# Reading a nanobody interface on a bacterial DUF433 protein

The target is a bacterial DUF433 domain-containing protein, and the sequence used here may be just one domain of it. The binder is a nanobody (VHH). Structures and binding outcomes alike are computed, so none of them should be taken as a measurement.

Target sequence: MDEQELIERYIDLETDRYPGGRADARLREYGVPVWALIGQLRALDGNVDELARDYELPREAVEAALGYYRCNKEYIDARLLLNSA

Starting nanobody: QVQLVESGGGLVQAGGSLRLSCAASRSDVNLIDMGWYRQAPGKQRELVADIDDLGETAYADSVKGRFTIARDNAKNTAYLQMNSLKPEDTAVYYCNALERGDPPRNLWGQGTQVTVSS

Predicted starting complex, target first:
């Protein structure tokens, strides 16, 4: 399954309903914001399998969040910085 | 350890109202977001409503104008007022919250059944 198909399946792309727009995108059924997953991935030194276990997510959902991040890097990075303030 | 405690579910006739509550088990936690997801049998769990710590809200299109989310930050409690209920609203409603931290923790309640009879 290609990256765009994963994103469409697992990411809630109706982001205009959230105050931060695409910075606040979440996993469709799991509620976890993409920014939170990226922050934890960094703490895990890139260990995707451990990230999936930590949040009890299918591996494909984590892959979708990574794909979304690659396409929206500046928004997600800014939101992460705001969380650490 | 923080737990989310839900209440307010039940059986109601179509057109009726229910008010759900979700309280954190500790008042000394910092919750970024609080909200509800719901899951009907055979369906994927879906967002119903969310409210952040500044009071900004998000709603699923299917509930806009009928449901209202609010929160009391001093009590770490969120409320979902559900008006004009329809049989299609029948589901288990799960409280969800994001606890501030490094990393943030994604918290779930045990769920409360809402059943809307026609």
């Amino acid at each position: 399954m290609d990256e765009q198909e994963l994103i469409e399946r697992y990411i809630d792309l109706e982001t205009d309903r959230y105050p931060g727009g695409r910075a606040d995108a979440r996993l469709r059924e799991y509620g976890v914001p993409v920014w939170a997953l990226i922050g934890q991935l960094r703490a895990l030194d890139g260990n995707v399998d451990e990230l999936a276990r930590d949040y009890e997510l299918p591996r494909e959902a984590v892959e979708a969040a990574l794909g979304y991040y690659r396409c929206n890097k500046e928004y997600i990075d800014a939101r992460l910085l705001l969380n650490s303030a | 350890q923080v737990q989310l405690v839900e209440s307010g579910g039940g059986l109601v006739q179509a057109g009726g109202s229910l008010r759900l509550s979700c309280a954190a088990s500790r008042s000394d936690v910092n919750l970024i977001d609080m909200g509800w997801y719901r899951q009907a049998p055979g369906k994927q769990r879906e967002l119903v409503a969310d409210i952040d710590d500044l009071g900004e809200t998000a709603y699923a299109d299917s509930v806009k104008g009928r449901f209202t989310i609010a929160r009391d930050n001093a009590k770490n409690t969120a409320y979902l007022q559900m008006n004009s209920l329809k049989p299609e609203d029948t589901a288990v409603y799960y409280c969800n919250a994001l606890e501030r931290g490094d990393p943030p923790r994604n918290l779930w309640g045990q769920g409360t059944q809402v059943t809307v009879s026609s």

Residues are numbered sequentially along each chain, with no antibody numbering scheme.

The site on the target combines loop residues, including Y18, P19, R26 and the stretch from R28 to P33, with helical ones such as R17, W35, Q40, D54, Y55 and N83. The starting nanobody meets it with all three CDRs and part of its framework. Each candidate is made from the best design so far, called the reference, and compared with it.

## 1. G101D

G101D is predicted to be harmless but no help, and the reference stays as it is. G101, in the binder's CDR3, only grazes the target's N83, and the aspartate finds no lasting partner. The added charge seems to have little to interact with.

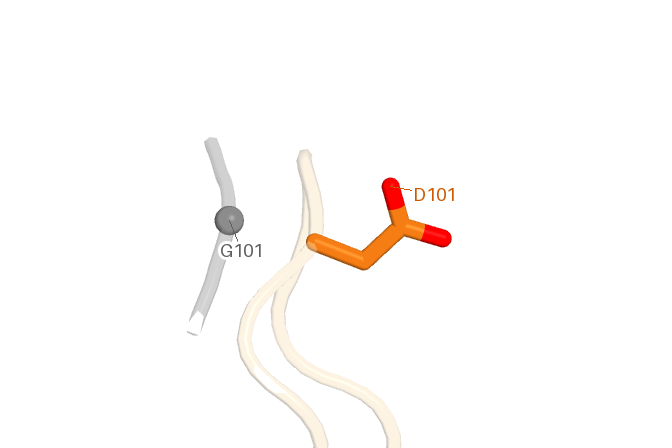
G101D, with no target residue near enough to draw; close-ups show the old side chain in gray, the new in orange and target residues in blue. Here and below, any dashes link polar atoms that lie close in one sampled model; the discussion ignores those that don't recur across predictions.

## 2. P104I

With P104I, computed binding goes up, and this candidate becomes the reference. The CDR3 proline rests against the target's W35 and makes a backbone hydrogen bond to Y55. Isoleucine does the same, so the contacts alone do not explain the gain. Its branched hydrocarbon may fit the tryptophan better, or the loop may settle more comfortably without proline's constraint.

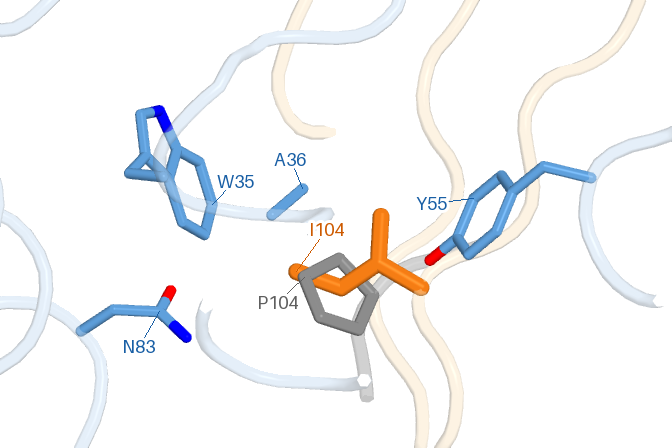
P104I with target residues W35, A36, Y55 and N83.

## 3. N96T

N96T is predicted to impair binding and is dropped. N96, at the base of CDR3, lightly brushes the target's R26 and G31, while threonine holds no contact. Those touches may matter more than they appear to, or a side chain that branches so near the backbone may disturb the loop's base.

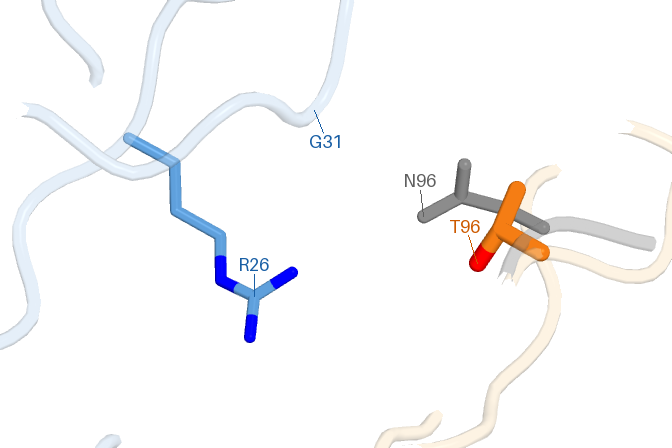
N96T with target residues R26 and G31.

## 4. A58I

The A58I candidate is predicted to bind more weakly, so alanine stays. In CDR2, A58 lies against the target's R17 and Y18. Isoleucine keeps both and reaches P19 too. Touching more of the target need not mean fitting it better, and the likely reading is that this spot has room for only a small side chain.

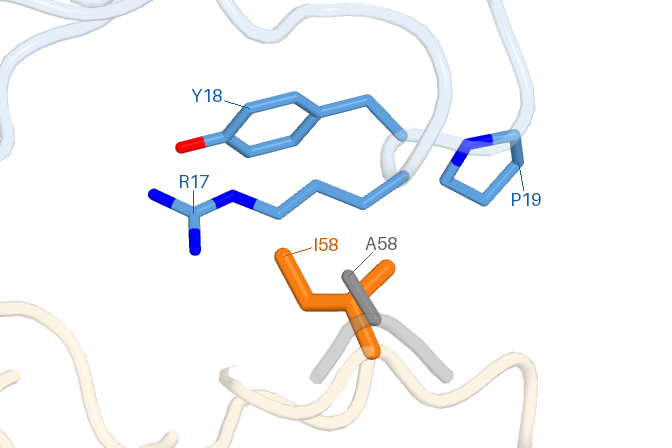
A58I with target residues R17, Y18 and P19.

## 5. E56I

Computed binding goes down with E56I, and the change is set aside. Both the CDR2 glutamate and the isoleucine lean on the target's P19, so the contacts give no clear cause. Possibly glutamate suits a partly exposed position, laying its carbons against the proline while its charged tip stays in water.

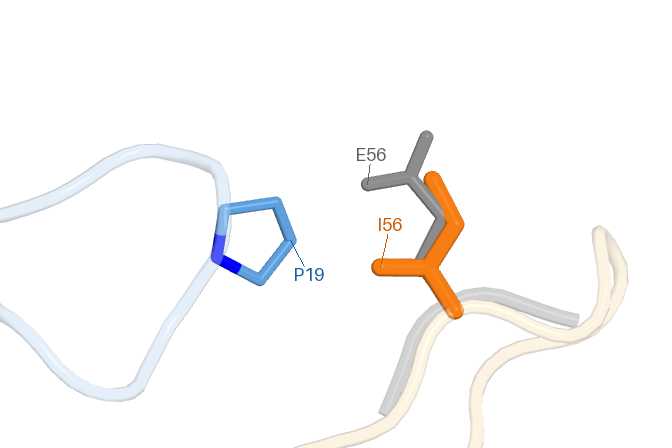
E56I with target residue P19.

## 6. L98P

L98P is predicted to be very harmful and is discarded. In the reference, L98 of CDR3 makes a nonpolar contact with the target's P33. The variant cannot be placed reliably on the target, so its contacts are unknown. Proline shortens the side chain, removes a backbone NH and restricts the backbone's angles, any of which could upset the loop.

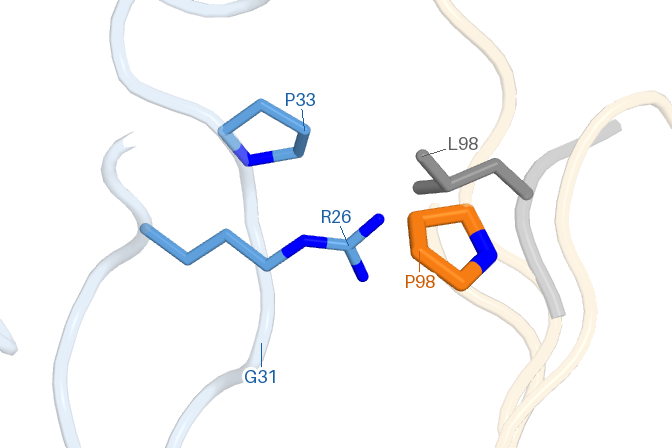
L98P, laid onto the earlier design's pose, with target residues R26, G31 and P33.

## 7. D33Y + N106F

Together, D33Y + N106F are predicted to impair binding severely, and neither is kept. D33 in CDR1 forms a salt bridge with the target's R26. N106 in CDR3 hydrogen-bonds to the backbone of the target's Y30 and sits against V32.

No trustworthy arrangement of the complex emerges for the variant. Tyrosine cannot form the salt bridge, phenylalanine cannot make the side-chain hydrogen bond, and both are bulky. Either or both could be responsible.

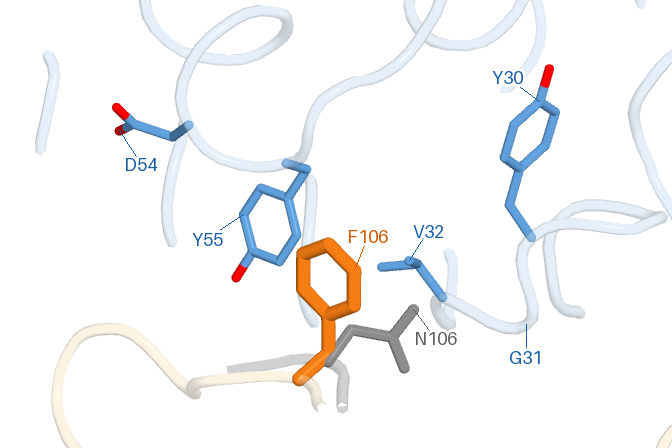
N106F, laid onto the earlier design's pose, with target residues Y30, G31, V32, D54 and Y55.

## 8. P103F

P103F is predicted to improve binding and joins P104I in the reference. The CDR3 proline touches only the target's Q40, whereas phenylalanine spreads across Q40, D54 and Y55. A broad ring probably covers helical surface that proline cannot reach, and the target's tyrosine offers it an aromatic neighbour.

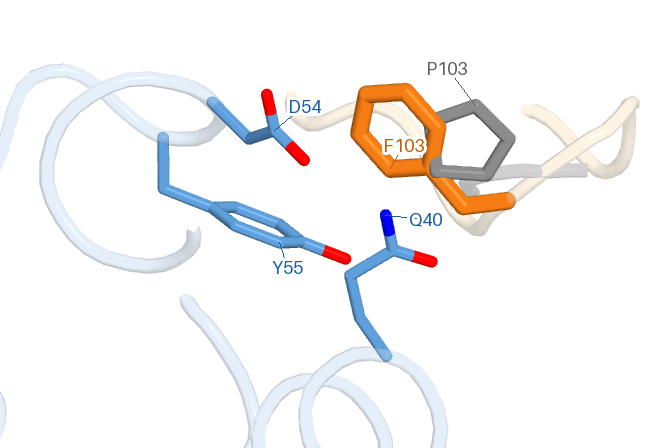
P103F with target residues Q40, D54 and Y55.

## 9. R100W

Computed binding goes down sharply with R100W, so the reference keeps its arginine. R100 in CDR3 hydrogen-bonds to both the side chain and the backbone of the target's N83. Tryptophan still lies against N83 but makes neither bond. This polar spot appears to favor a long, flexible hydrogen-bond donor over a large ring.

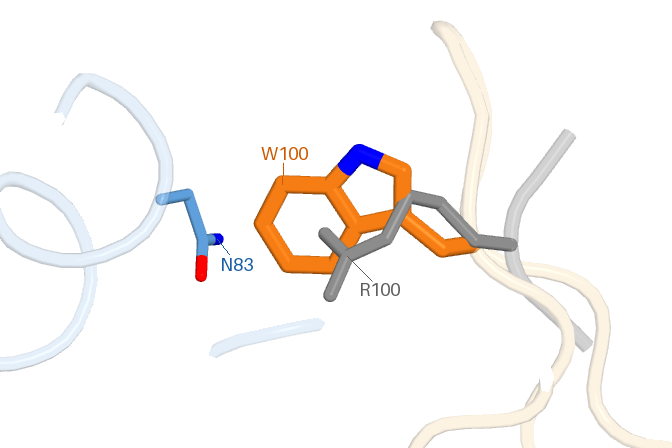
R100W with target residue N83.

## 10. D52N

The D52N candidate is predicted to bind more tightly and becomes the reference. D52 in CDR2 has no persistent target contact, and asparagine merely grazes the target's P19. Elsewhere, the binder's Q44 loses a contact with the target's R28, and the binder's D61 no longer sits near the like-charged E14 of the target.

The local contact explains little. Shedding a negative charge may help against a target that is acidic overall, as may relief of the D61 repulsion.

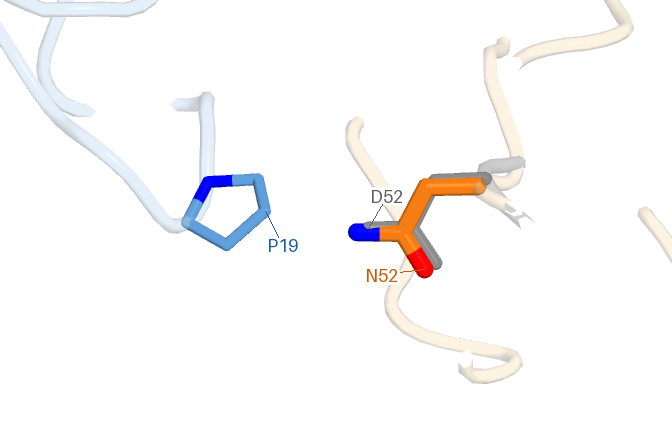
D52N with target residue P19.

## 11. R100F + G101S

R100F + G101S is predicted to be harmful, and both changes are left behind. Phenylalanine only skims the target's N83, giving up arginine's hydrogen bonds. Serine, like the glycine before it, holds no contact. The lost bonds are the natural suspect after R100W, though this pair cannot separate the two effects.

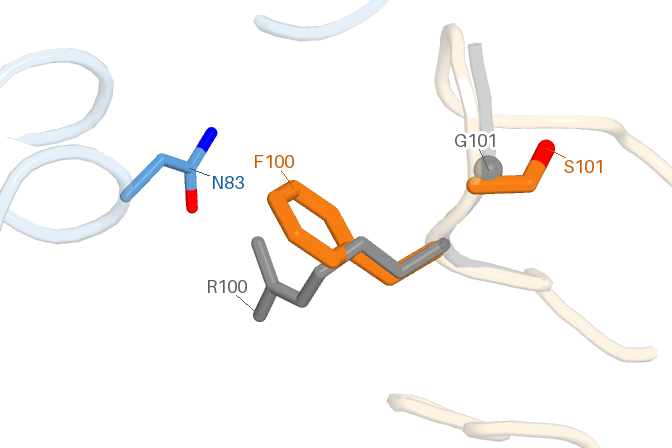
R100F + G101S with target residue N83.

## 12. Y59E

Y59E is predicted to impair binding and is not adopted. Tyrosine and glutamate at this CDR2 position both just brush the target's R17, and no salt bridge appears despite the opposite charges. The contacts leave the loss unexplained. The ring may support the nanobody's own structure, or the extra negative charge may be unwelcome.

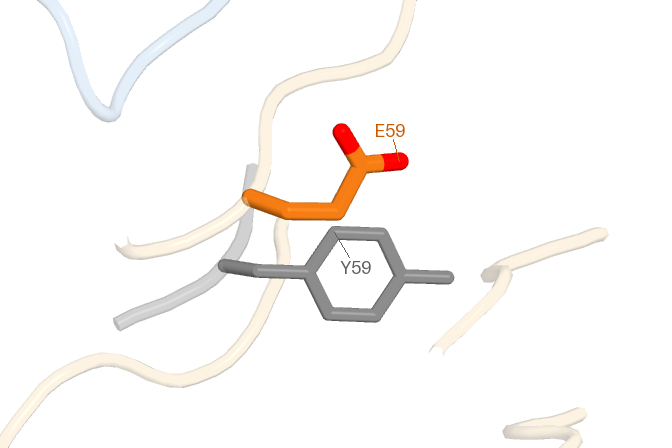
Y59E, with no target residue near enough to draw.

## 13. R100H

With R100H, the nanobody is predicted to bind more weakly, and arginine stays. Histidine can form hydrogen bonds, but it is shorter and usually uncharged, and here it loses hold of the target's N83 altogether. Every replacement tried at this position gives up the bonds to N83, which suggests that arginine's reach and donor groups both matter.

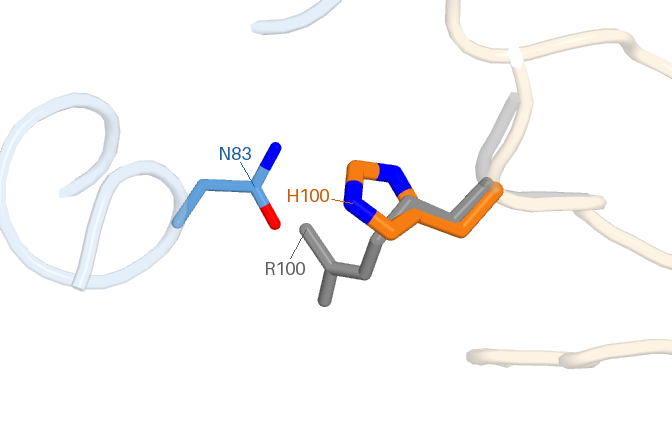
R100H with target residue N83.

## 14. F103Q

Computed binding goes down for F103Q, so phenylalanine remains. Glutamine keeps the contact with the target's Q40 but lets go of D54 and Y55. The binder's N106 picks up a contact with Y55, evidently without making up the difference. Proline and glutamine both touch only Q40 and both fare worse, supporting the idea that the ring's wider coverage is what helps.

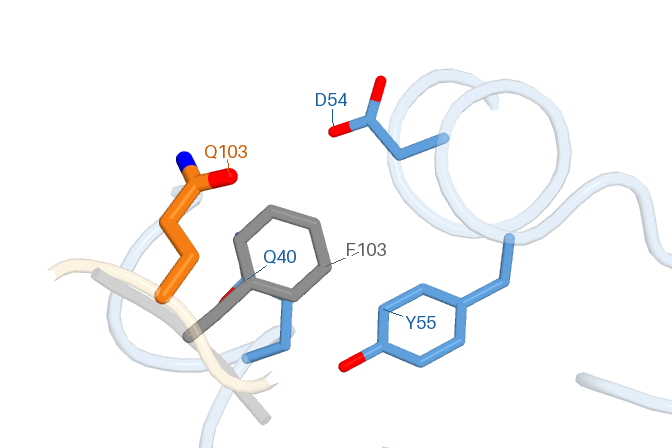
F103Q with target residues Q40, D54 and Y55.

## 15. D33E + Y59F

D33E + Y59F is predicted to be helpful, and both changes enter the reference. The longer E33 retains the salt bridge to the target's R26, although it also comes near the target's negatively charged D24. The binder's D50 loses its own salt bridge to R26. F59 grazes the target's R17 just as tyrosine did.

These contacts do not account for the gain. Glutamate might meet R26 at a better angle, or position 59 might do better without its hydroxyl, but neither change can be credited alone.

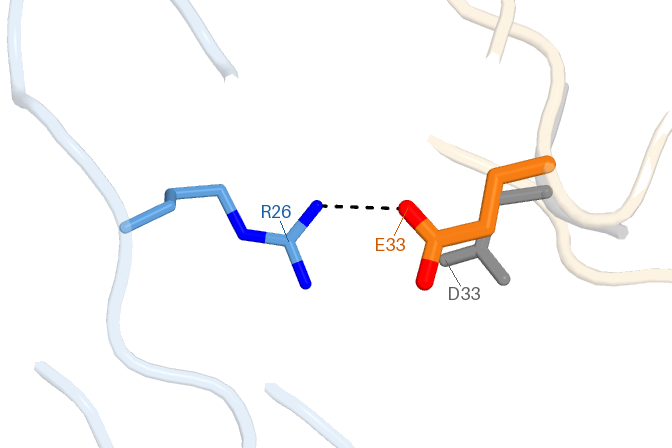
D33E with target residue R26.

## 16. E33S

E33S is predicted to leave binding about the same, and the reference keeps E33. Serine trades the salt bridge with the target's R26 for a hydrogen bond and removes the like-charge approach to D24. The binder's D50 regains its bridge to R26, while its Q44 loses a hydrogen bond to the target's E29.

These shifts may roughly cancel. Position 33 apparently need not be acidic, perhaps because D50 can supply the charge.

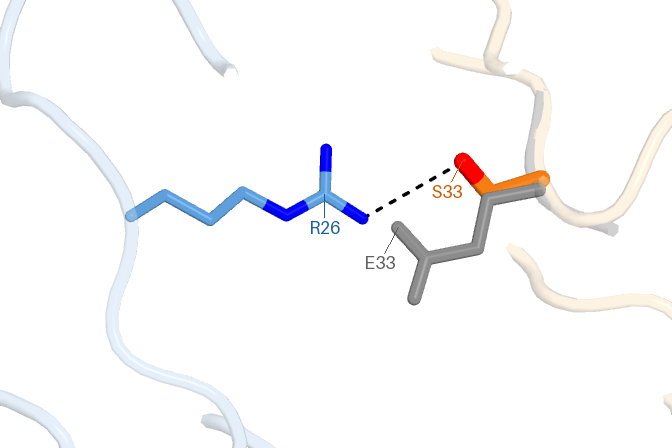
E33S with target residue R26.

## 17. I104S

The I104S candidate is predicted to bind much more weakly and is rejected. In the current reference, I104 nestles against the target's W35 and A36. Serine keeps the W35 contact and the backbone hydrogen bond to Y55 but loses A36, and a regained contact between the binder's L98 and W35 does not rescue it.

Since the backbone bond survives, the loss points to the side chain. Isoleucine outperforms both proline and serine, consistent with a patch that rewards nonpolar bulk.

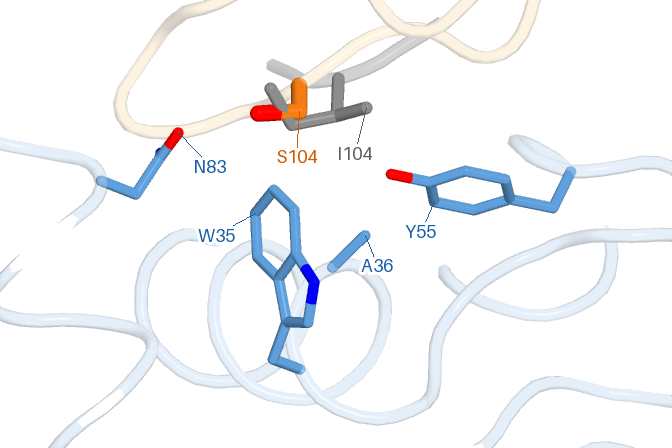
I104S with target residues W35, A36, Y55 and N83.

## 18. N106S

Computed binding holds roughly steady with N106S, and the reference is unchanged. Serine preserves the hydrogen bond to the backbone of the target's Y30 while giving up asparagine's contacts with V32 and Y55. Those contacts seem dispensable. The hydrogen bond may be the useful part, although no single change tests its removal.

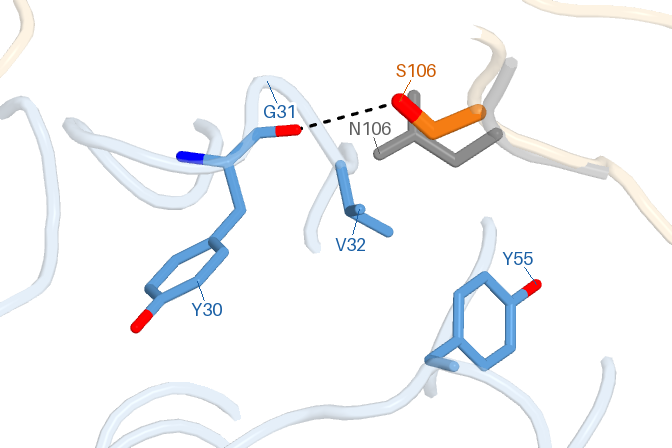
N106S with target residues Y30, G31, V32 and Y55.

## What this target wants from a binder

The best design is candidate 15, carrying D33E + D52N + Y59F + P103F + P104I. It is predicted to bind far more tightly than the starting nanobody, and its interface is modelled with confidence.

Final nanobody: QVQLVESGGGLVQAGGSLRLSCAASRSDVNLIEMGWYRQAPGKQRELVADINDLGETAFADSVKGRFTIARDNAKNTAYLQMNSLKPEDTAVYYCNALERGDFIRNLWGQGTQVTVSS

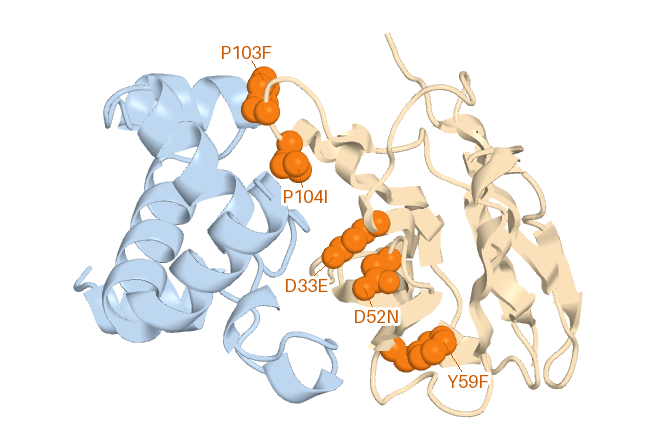
The final complex, with the target in pale blue, the binder in pale orange and side chains that differ from the start as orange spheres.

The clearest predicted preferences lie in CDR3. They favor an aromatic ring at binder position 103 across the target's Q40, D54 and Y55, and a sizeable nonpolar side chain at 104 against W35 and A36. They also favor arginine at 100 for hydrogen bonding to N83, leucine at 98 beside P33, and asparagine at 96. At 106, asparagine or serine can bond to the target's Y30 backbone.

In CDR1, the predictions accept glutamate or serine at 33 facing the target's R26. In CDR2 they favor a small alanine at 58, glutamate at 56, neutral asparagine at 52 and a ring at 59. The binder's I32 lies against the target's W35, and framework residues Y37, Q44, R45, L47 and W108 meet the target's loops, though none of these positions is varied here.

The predictions argue most strongly against proline at 98, tryptophan at 100, serine at 104, and aromatic rings at 33 and 106 together. They also disfavor isoleucine at 56 or 58 and glutamate at 59. Overall, they favor nonpolar bulk where CDR3 meets the helical patch around the target's W35 and Y55, with polar partners kept for R26 and N83.